# Binding a helix and a strand edge on a DUF4286 protein

The surface covered by the binder consists of a helix, a neighbouring strand and their adjoining loops on the target, a bacterial DUF4286 family protein. The helix offers hydrophobic side chains bordered by polar and charged ones, while the strand offers backbone hydrogen bonds.

Target sequence: MTKRRYEVLLPIRHNDGRSILVQDTQTLQQTLRDVIERFGAMSYSPNSILGVWRSEDGRPYDDDLFLLTVDVEDTPENREFFRRFKGVLRERFQQREIYMVTYLLEVI

Starting minibinder, 77 residues: GERRTYDIVIIQRTRKKDAADLAAEIATDVLAAVPRAAEANPDRGIQLLHLHFKVEDDPENGPDAALITITVRIEAV

Predicted structure:
Amino acid sequence: MTKRRYEVLLPIRHNDGRSILVQDTQTLQQTLRDVIERFGAMSYSPNSILGVWRSEDGRPYDDDLFLLTVDVEDTPENREFFRRFKGVLRERFQQREIYMVTYLLEVI
Amino acid sequence: GERRTYDIVIIQRTRKKDAADLAAEIATDVLAAVPRAAEANPDRGIQLLHLHFKVEDDPENGPDAALITITVRIEAV
């Protein structure tokens, strides 16, 4: 069985320091709802990307991120959803960039 | 102390039309509860390892029935 995984790194804290997990749960809840409504399933985990990497302005990403993972059918429609979703998340999380990657999975 | 992994499974029956909102609400409450528990119990080293949720049809309870399953994995002393 073949699926396509989309992985999104999202901050756990706003730029002003407020916790998205505890102090601004509406941002998180709406994000989870958007994914659940379209796909019915997703996974959340603490940052799973190893090492430290920096944004274009030198800030590290690794300390305050969580990983959203969604495994879906490999369709142009789903790819377009995530492309638009990246823009939504940039605005919602007030980030200049949102790191999103995708790759094919073969389910054994 | 020895660190242990705990799996918590939350199962909620609902209607299809309500499922996304309810699942997002429950998952959000769980994700807020873990850091609060860690803060309240600093000697336990409570960490979230993984959360998975899905919504699926629940046809045994009718054509409009849905089942929410949320699996939470935590690690603690």

The binder's first helix lies against target T25, L28, Q29, L32, R33, I36 and E37, and its second strand pairs with the target backbone from G40 to Y44. Each trial makes one change to the reference, the best binder so far, beginning with the starting design. All structures, and every gain, loss or lack of effect, are computational estimates rather than measurements.

## Trial 1: A27L

Binder A27, in the first helix, only grazes target L32. With leucine here, computed binding goes down sharply. L27 packs against target L32 and L50, but the binder shifts and its helix loses contacts with target L28, R33 and I36 while gaining others. The larger side chain probably does not fit without displacing the helix.

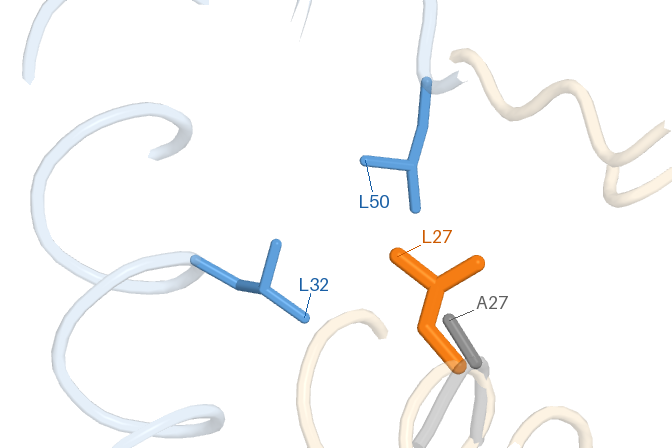
A27L with target L32 and L50, the old binder laid onto the new pose, showing the old side chain in gray, the new in orange and target residues in blue. The close-ups each come from a single predicted structure, whose polar contacts are dashed; the text follows the consensus of the predictions, so the two can differ.

## Trial 2: R44G

Binder R44 sits in a loop and has no lasting contact with the target. Predicted binding is about the same with glycine. G44 makes no steady contact either, which likely explains the tolerance. The change is not kept.

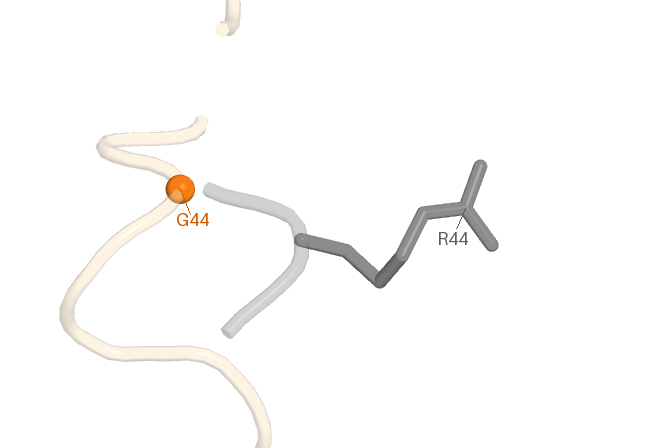
R44G, with no target residue near enough to draw.

## Trial 3: E25D

On the binder helix, E25 brushes target Q29. The aspartate variant is predicted to bind more weakly. D25 keeps the negative charge and forms a hydrogen bond with Q29, so the contacts do not explain the decline. An added hydrogen bond need not be a net gain.

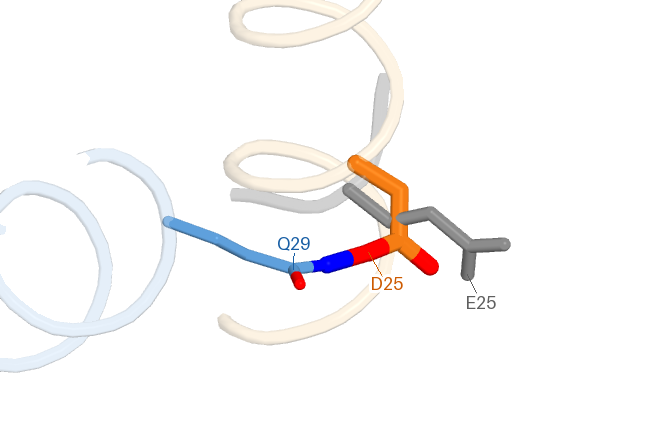
E25D beside target Q29.

## Trial 4: E25Q

The same glutamate, at the fringe of target Q29, becomes its neutral amide counterpart. Computed binding holds roughly steady. Q25 touches Q29 just as lightly, suggesting that the charge matters little when the shape is preserved. The reference keeps E25.

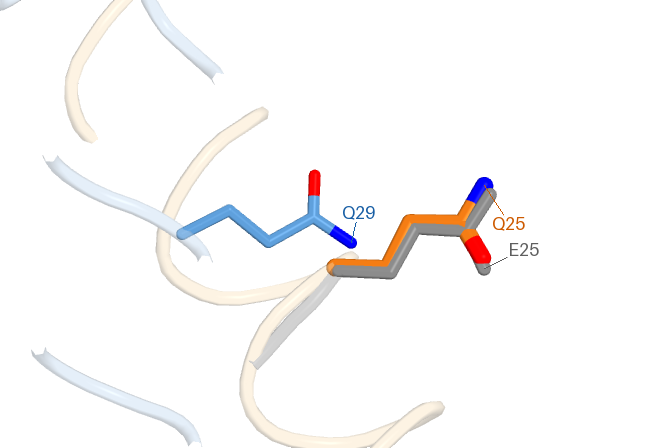
E25Q beside target Q29.

## Trial 5: A32S

Binder A32 makes glancing contact from the helix with target L21, V22 and T25. Serine gives a better predicted binder, which becomes the reference. S32 has the same light contacts, while binder T28 gains packing against target L28 and binder F53 loses it against target L32. The helix may settle a little differently, but no direct interaction of the new hydroxyl accounts for the gain.

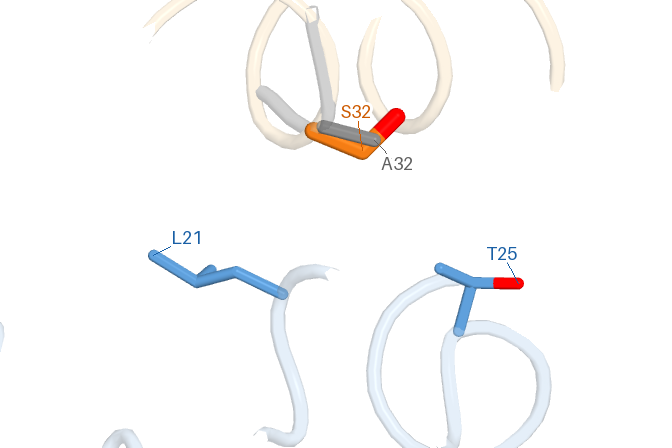
A32S with target L21 and T25.

## Trial 6: A20L

Early in the binder helix, A20 rests against target I36 and E37. The leucine variant is predicted to bind far more weakly. L20 reaches target R33 as well, but binder A23 loses target I36 and binder F53 loses target A41. Extra bulk seems to prop this end of the interface apart.

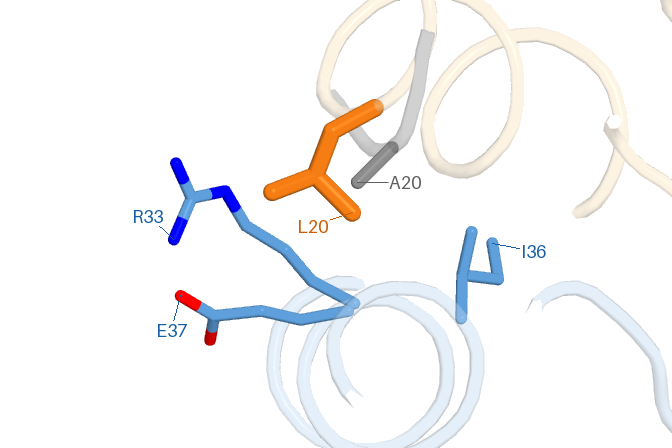
A20L with target R33, I36 and E37.

## Trial 7: L51V

L51, in the binder's second strand, shares a backbone hydrogen bond with target Y44. Valine leaves predicted binding essentially unchanged and is not carried forward. The hydrogen bond, which needs no particular side chain, survives. This may explain the tolerance despite some rearranged packing, including binder F53 trading target I36 and A41 for Y44.

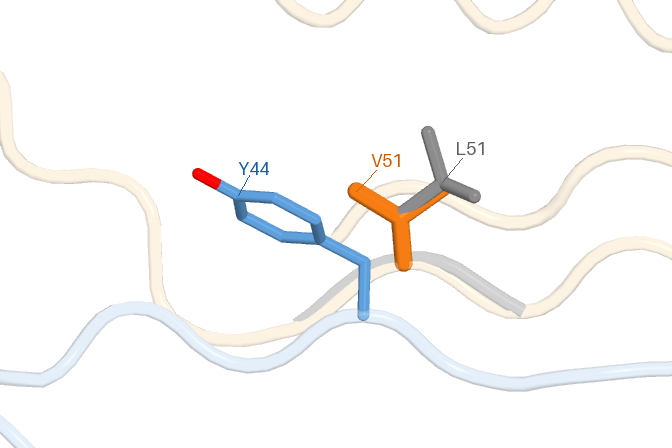
L51V beside target Y44.

## Trial 8: L51I

Binder L51, paired through its backbone with target Y44, now becomes isoleucine. Computed binding goes down. I51 keeps the hydrogen bond and packs against Y44, but binder L48 loses its contact with that tyrosine and binder F53 loses target A41. Valine also branches next to the backbone and is tolerated, so the cost may come from combining that branch with greater bulk.

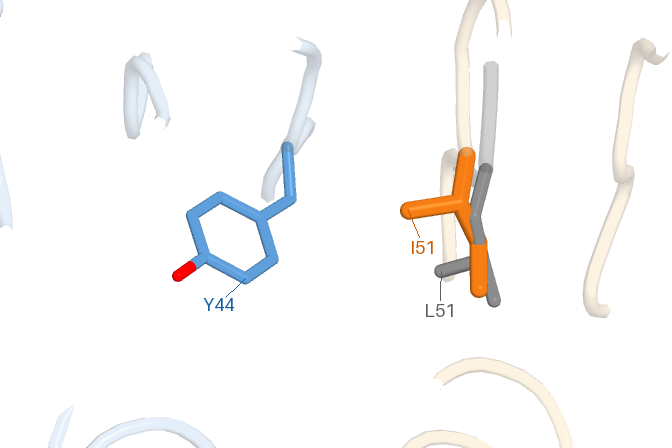
L51I beside target Y44.

## Trial 9: R36L

Late in the binder helix, R36 leans on target V22. The variant is neither a better nor a poorer predicted binder, and arginine stays. L36 also packs against V22, suggesting that a nonpolar surface serves here without the positive charge.

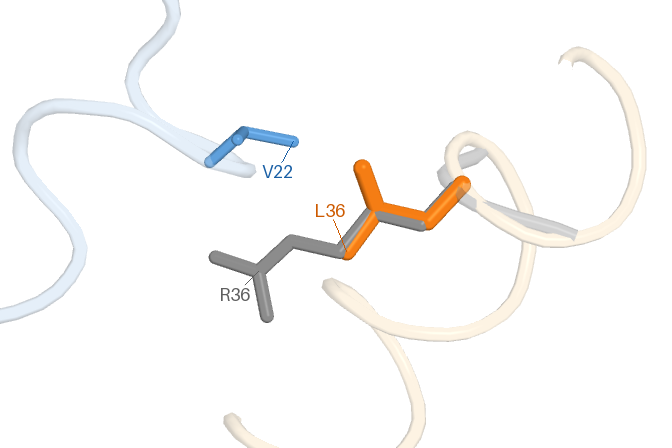
R36L beside target V22.

## Trial 10: P35I

In the reference, P35 of the binder helix lies against L21 in a target loop. Isoleucine brings a large drop in computed binding. I35 contacts both target L21 and V22, but binder H52 loses its hydrogen bonds to target S43 and the backbone of M42. Making room for isoleucine may disturb the strand side of the interface.

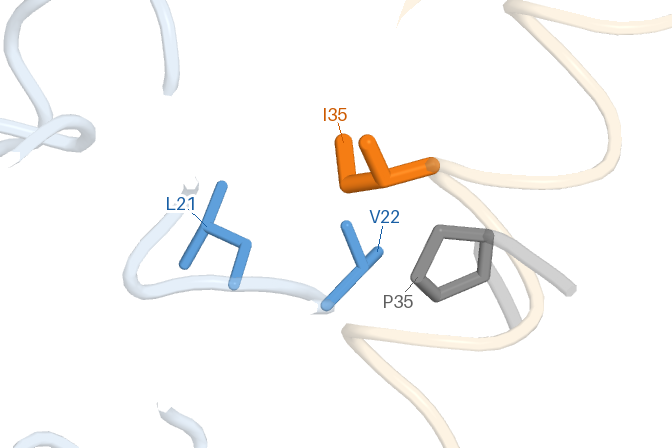
P35I with target L21 and V22.

## Trial 11: P35V

Valine now replaces the same proline next to target L21. This design is predicted to bind more weakly, though the loss is smaller than with isoleucine. V35 also touches target L21 and V22, and in both variants binder F53 exchanges target A41 for L32. Here binder H52 keeps its hydrogen bonds, consistent with a smaller side chain causing less disruption.

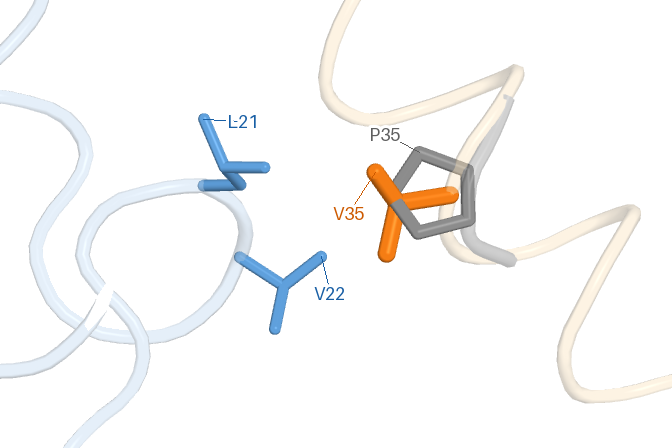
P35V with target L21 and V22.

## Trial 12: E25H

Binder E25, in marginal contact with target Q29, is exchanged for histidine. The result is a poorer predicted binder. H25 still only skims Q29, and the contacts offer no clear cause. Together with aspartate and glutamine, it suggests that length and flexibility matter more here than charge.

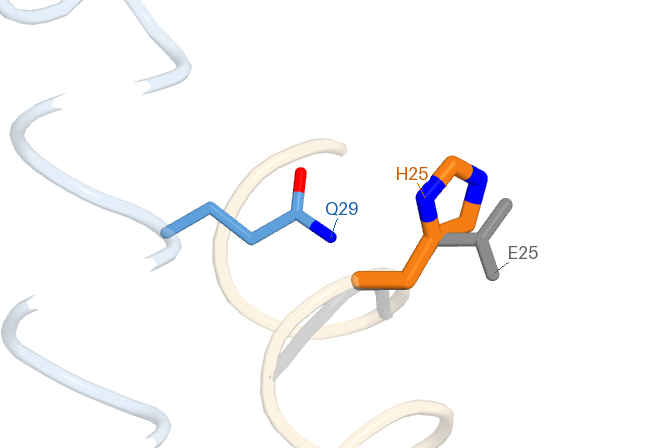
E25H beside target Q29.

## Trial 13: T28S

In the middle of the binder helix, T28 nestles among target T25, L28 and Q29. Computed binding falls steeply with serine. S28 retains only the contact with Q29. Serine has threonine's hydroxyl but lacks its methyl group, so that methyl probably supplies important packing against the target helix.

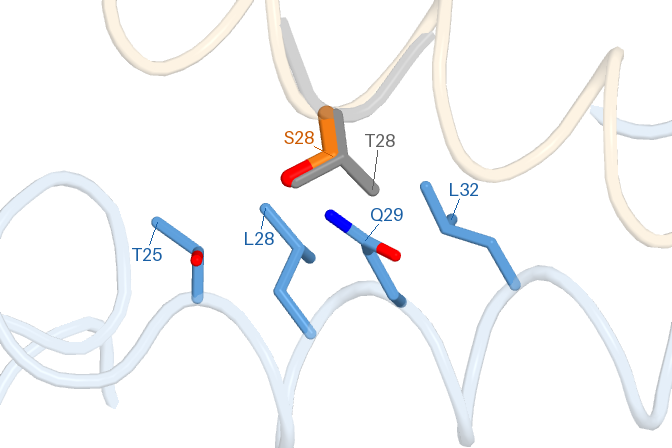
T28S with target T25, L28, Q29 and L32.

## Trial 14: A27L

This change is now made in the reference carrying S32, where binder A27 still has little contact with target L32. Again the variant is a much poorer predicted binder. L27 packs against L32, but binder A23 loses target I36, and binder T28 and L31 both lose target L28. In both backgrounds, leucine appears to crowd its neighbours out of their contacts.

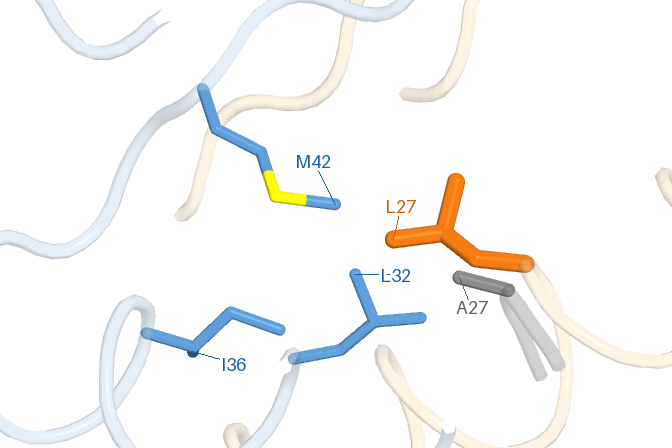
A27L with target L32, I36 and M42.

## Trial 15: L31I

From the binder helix, L31 touches both L28 on the target helix and Y44 on the target strand. The isoleucine variant is predicted to bind more tightly and becomes the reference, retaining S32. I31 has the same two partners, while binder P35 loses contact with target L21. The contacts alone do not explain the gain, though the different branching may fit this hydrophobic patch more closely.

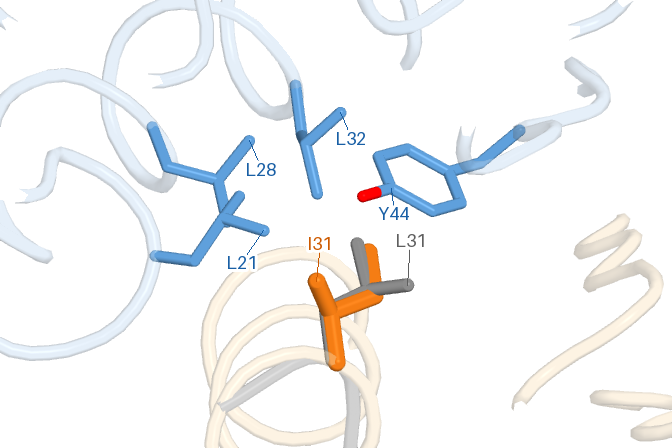
L31I with target L21, L28, L32 and Y44.

## Trial 16: A24P

Binder A24 sits against target L32 and R33, where the two helices meet. With proline, computed binding goes down. P24 adds a contact with target I36, but binder A20 loses target E37 and binder F53 loses target A41. Proline cannot donate a helical backbone hydrogen bond and may distort this turn.

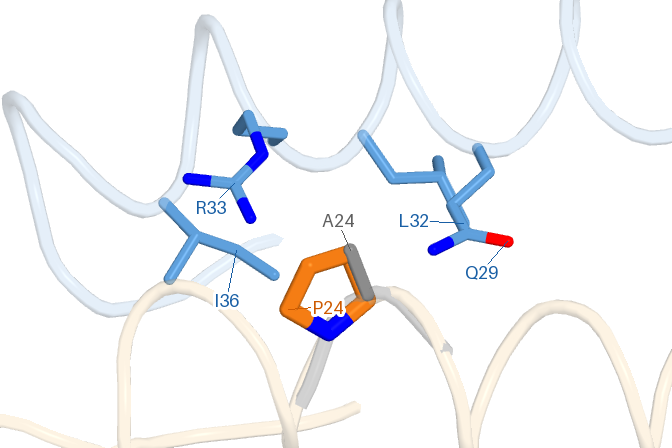
A24P with target Q29, L32, R33 and I36.

## Trial 17: K54L

On the binder strand, K54 lies across target A41. Leucine makes little difference to predicted binding and is not retained. L54 only brushes target G40 and A41, while binder A20 and L51 gain packing against target I36 and Y44, respectively. Either the lysine contact contributes little or these gains offset its loss.

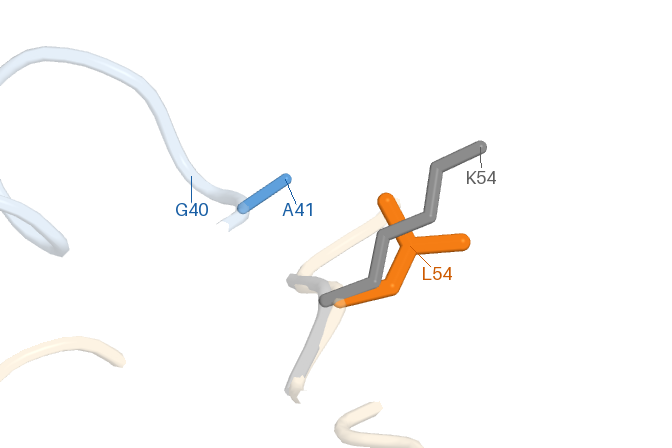
K54L with target G40 and A41.

## Trial 18: P35A

In the current reference, binder P35 contacts target V22. Computed binding stays about level with alanine, so proline remains. A35 packs against target L21 instead, and binder S32 gains a hydrogen bond to that residue's backbone. Although valine and isoleucine are tested in a different reference, the comparison suggests that compactness matters more here than the proline ring.

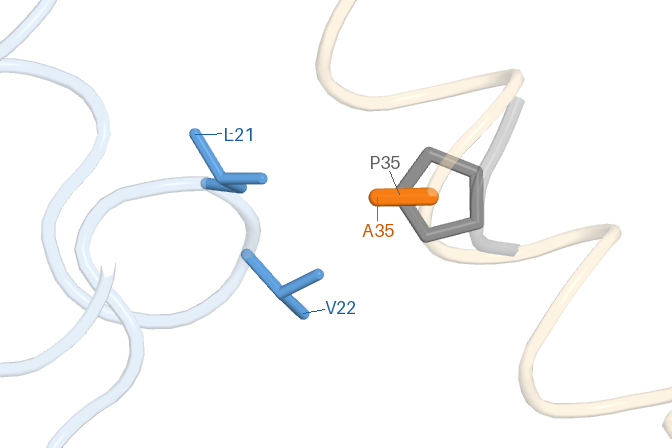
P35A with target L21 and V22.

## The final design and what the target wants

The best design overall is A32S/L31I, which has a confidently modelled interface and is predicted to bind far more tightly than the start.

Final sequence: GERRTYDIVIIQRTRKKDAADLAAEIATDVISAVPRAAEANPDRGIQLLHLHFKVEDDPENGPDAALITITVRIEAV

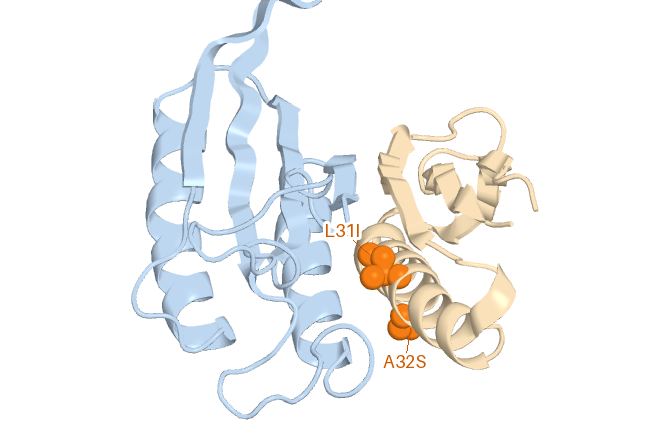
The final complex, with the target pale blue, the binder pale orange and the A32S/L31I side chains as orange spheres.

The predictions favor a binder helix that sits close to the target helix. At its centre, they favor threonine at binder position 28, against target T25, L28 and Q29, and isoleucine at 31, bridging target L28 and Y44. Around these they favor compact binder residues: alanine at 20, 24 and 27, serine at 32, and proline or alanine at 35. Glutamate or glutamine suits position 25, while positions 36, 44 and 54 each tolerate the one replacement tried.

The modelled interface also relies on backbone pairing of binder L51, F53 and V55 with target Y44, M42 and G40. Binder F53 adds hydrophobic packing, H52 adds hydrogen bonds and D21 forms a salt bridge with target R33, although no trial tests these three side chains.

In the binder, the predictions argue against leucine at 20 or 27, valine or isoleucine at 35, isoleucine at 51, proline at 24, aspartate or histidine at 25, and removal of the methyl group at 28. They favor preserving the fit of the whole helix and strand over adding contacts at a single position.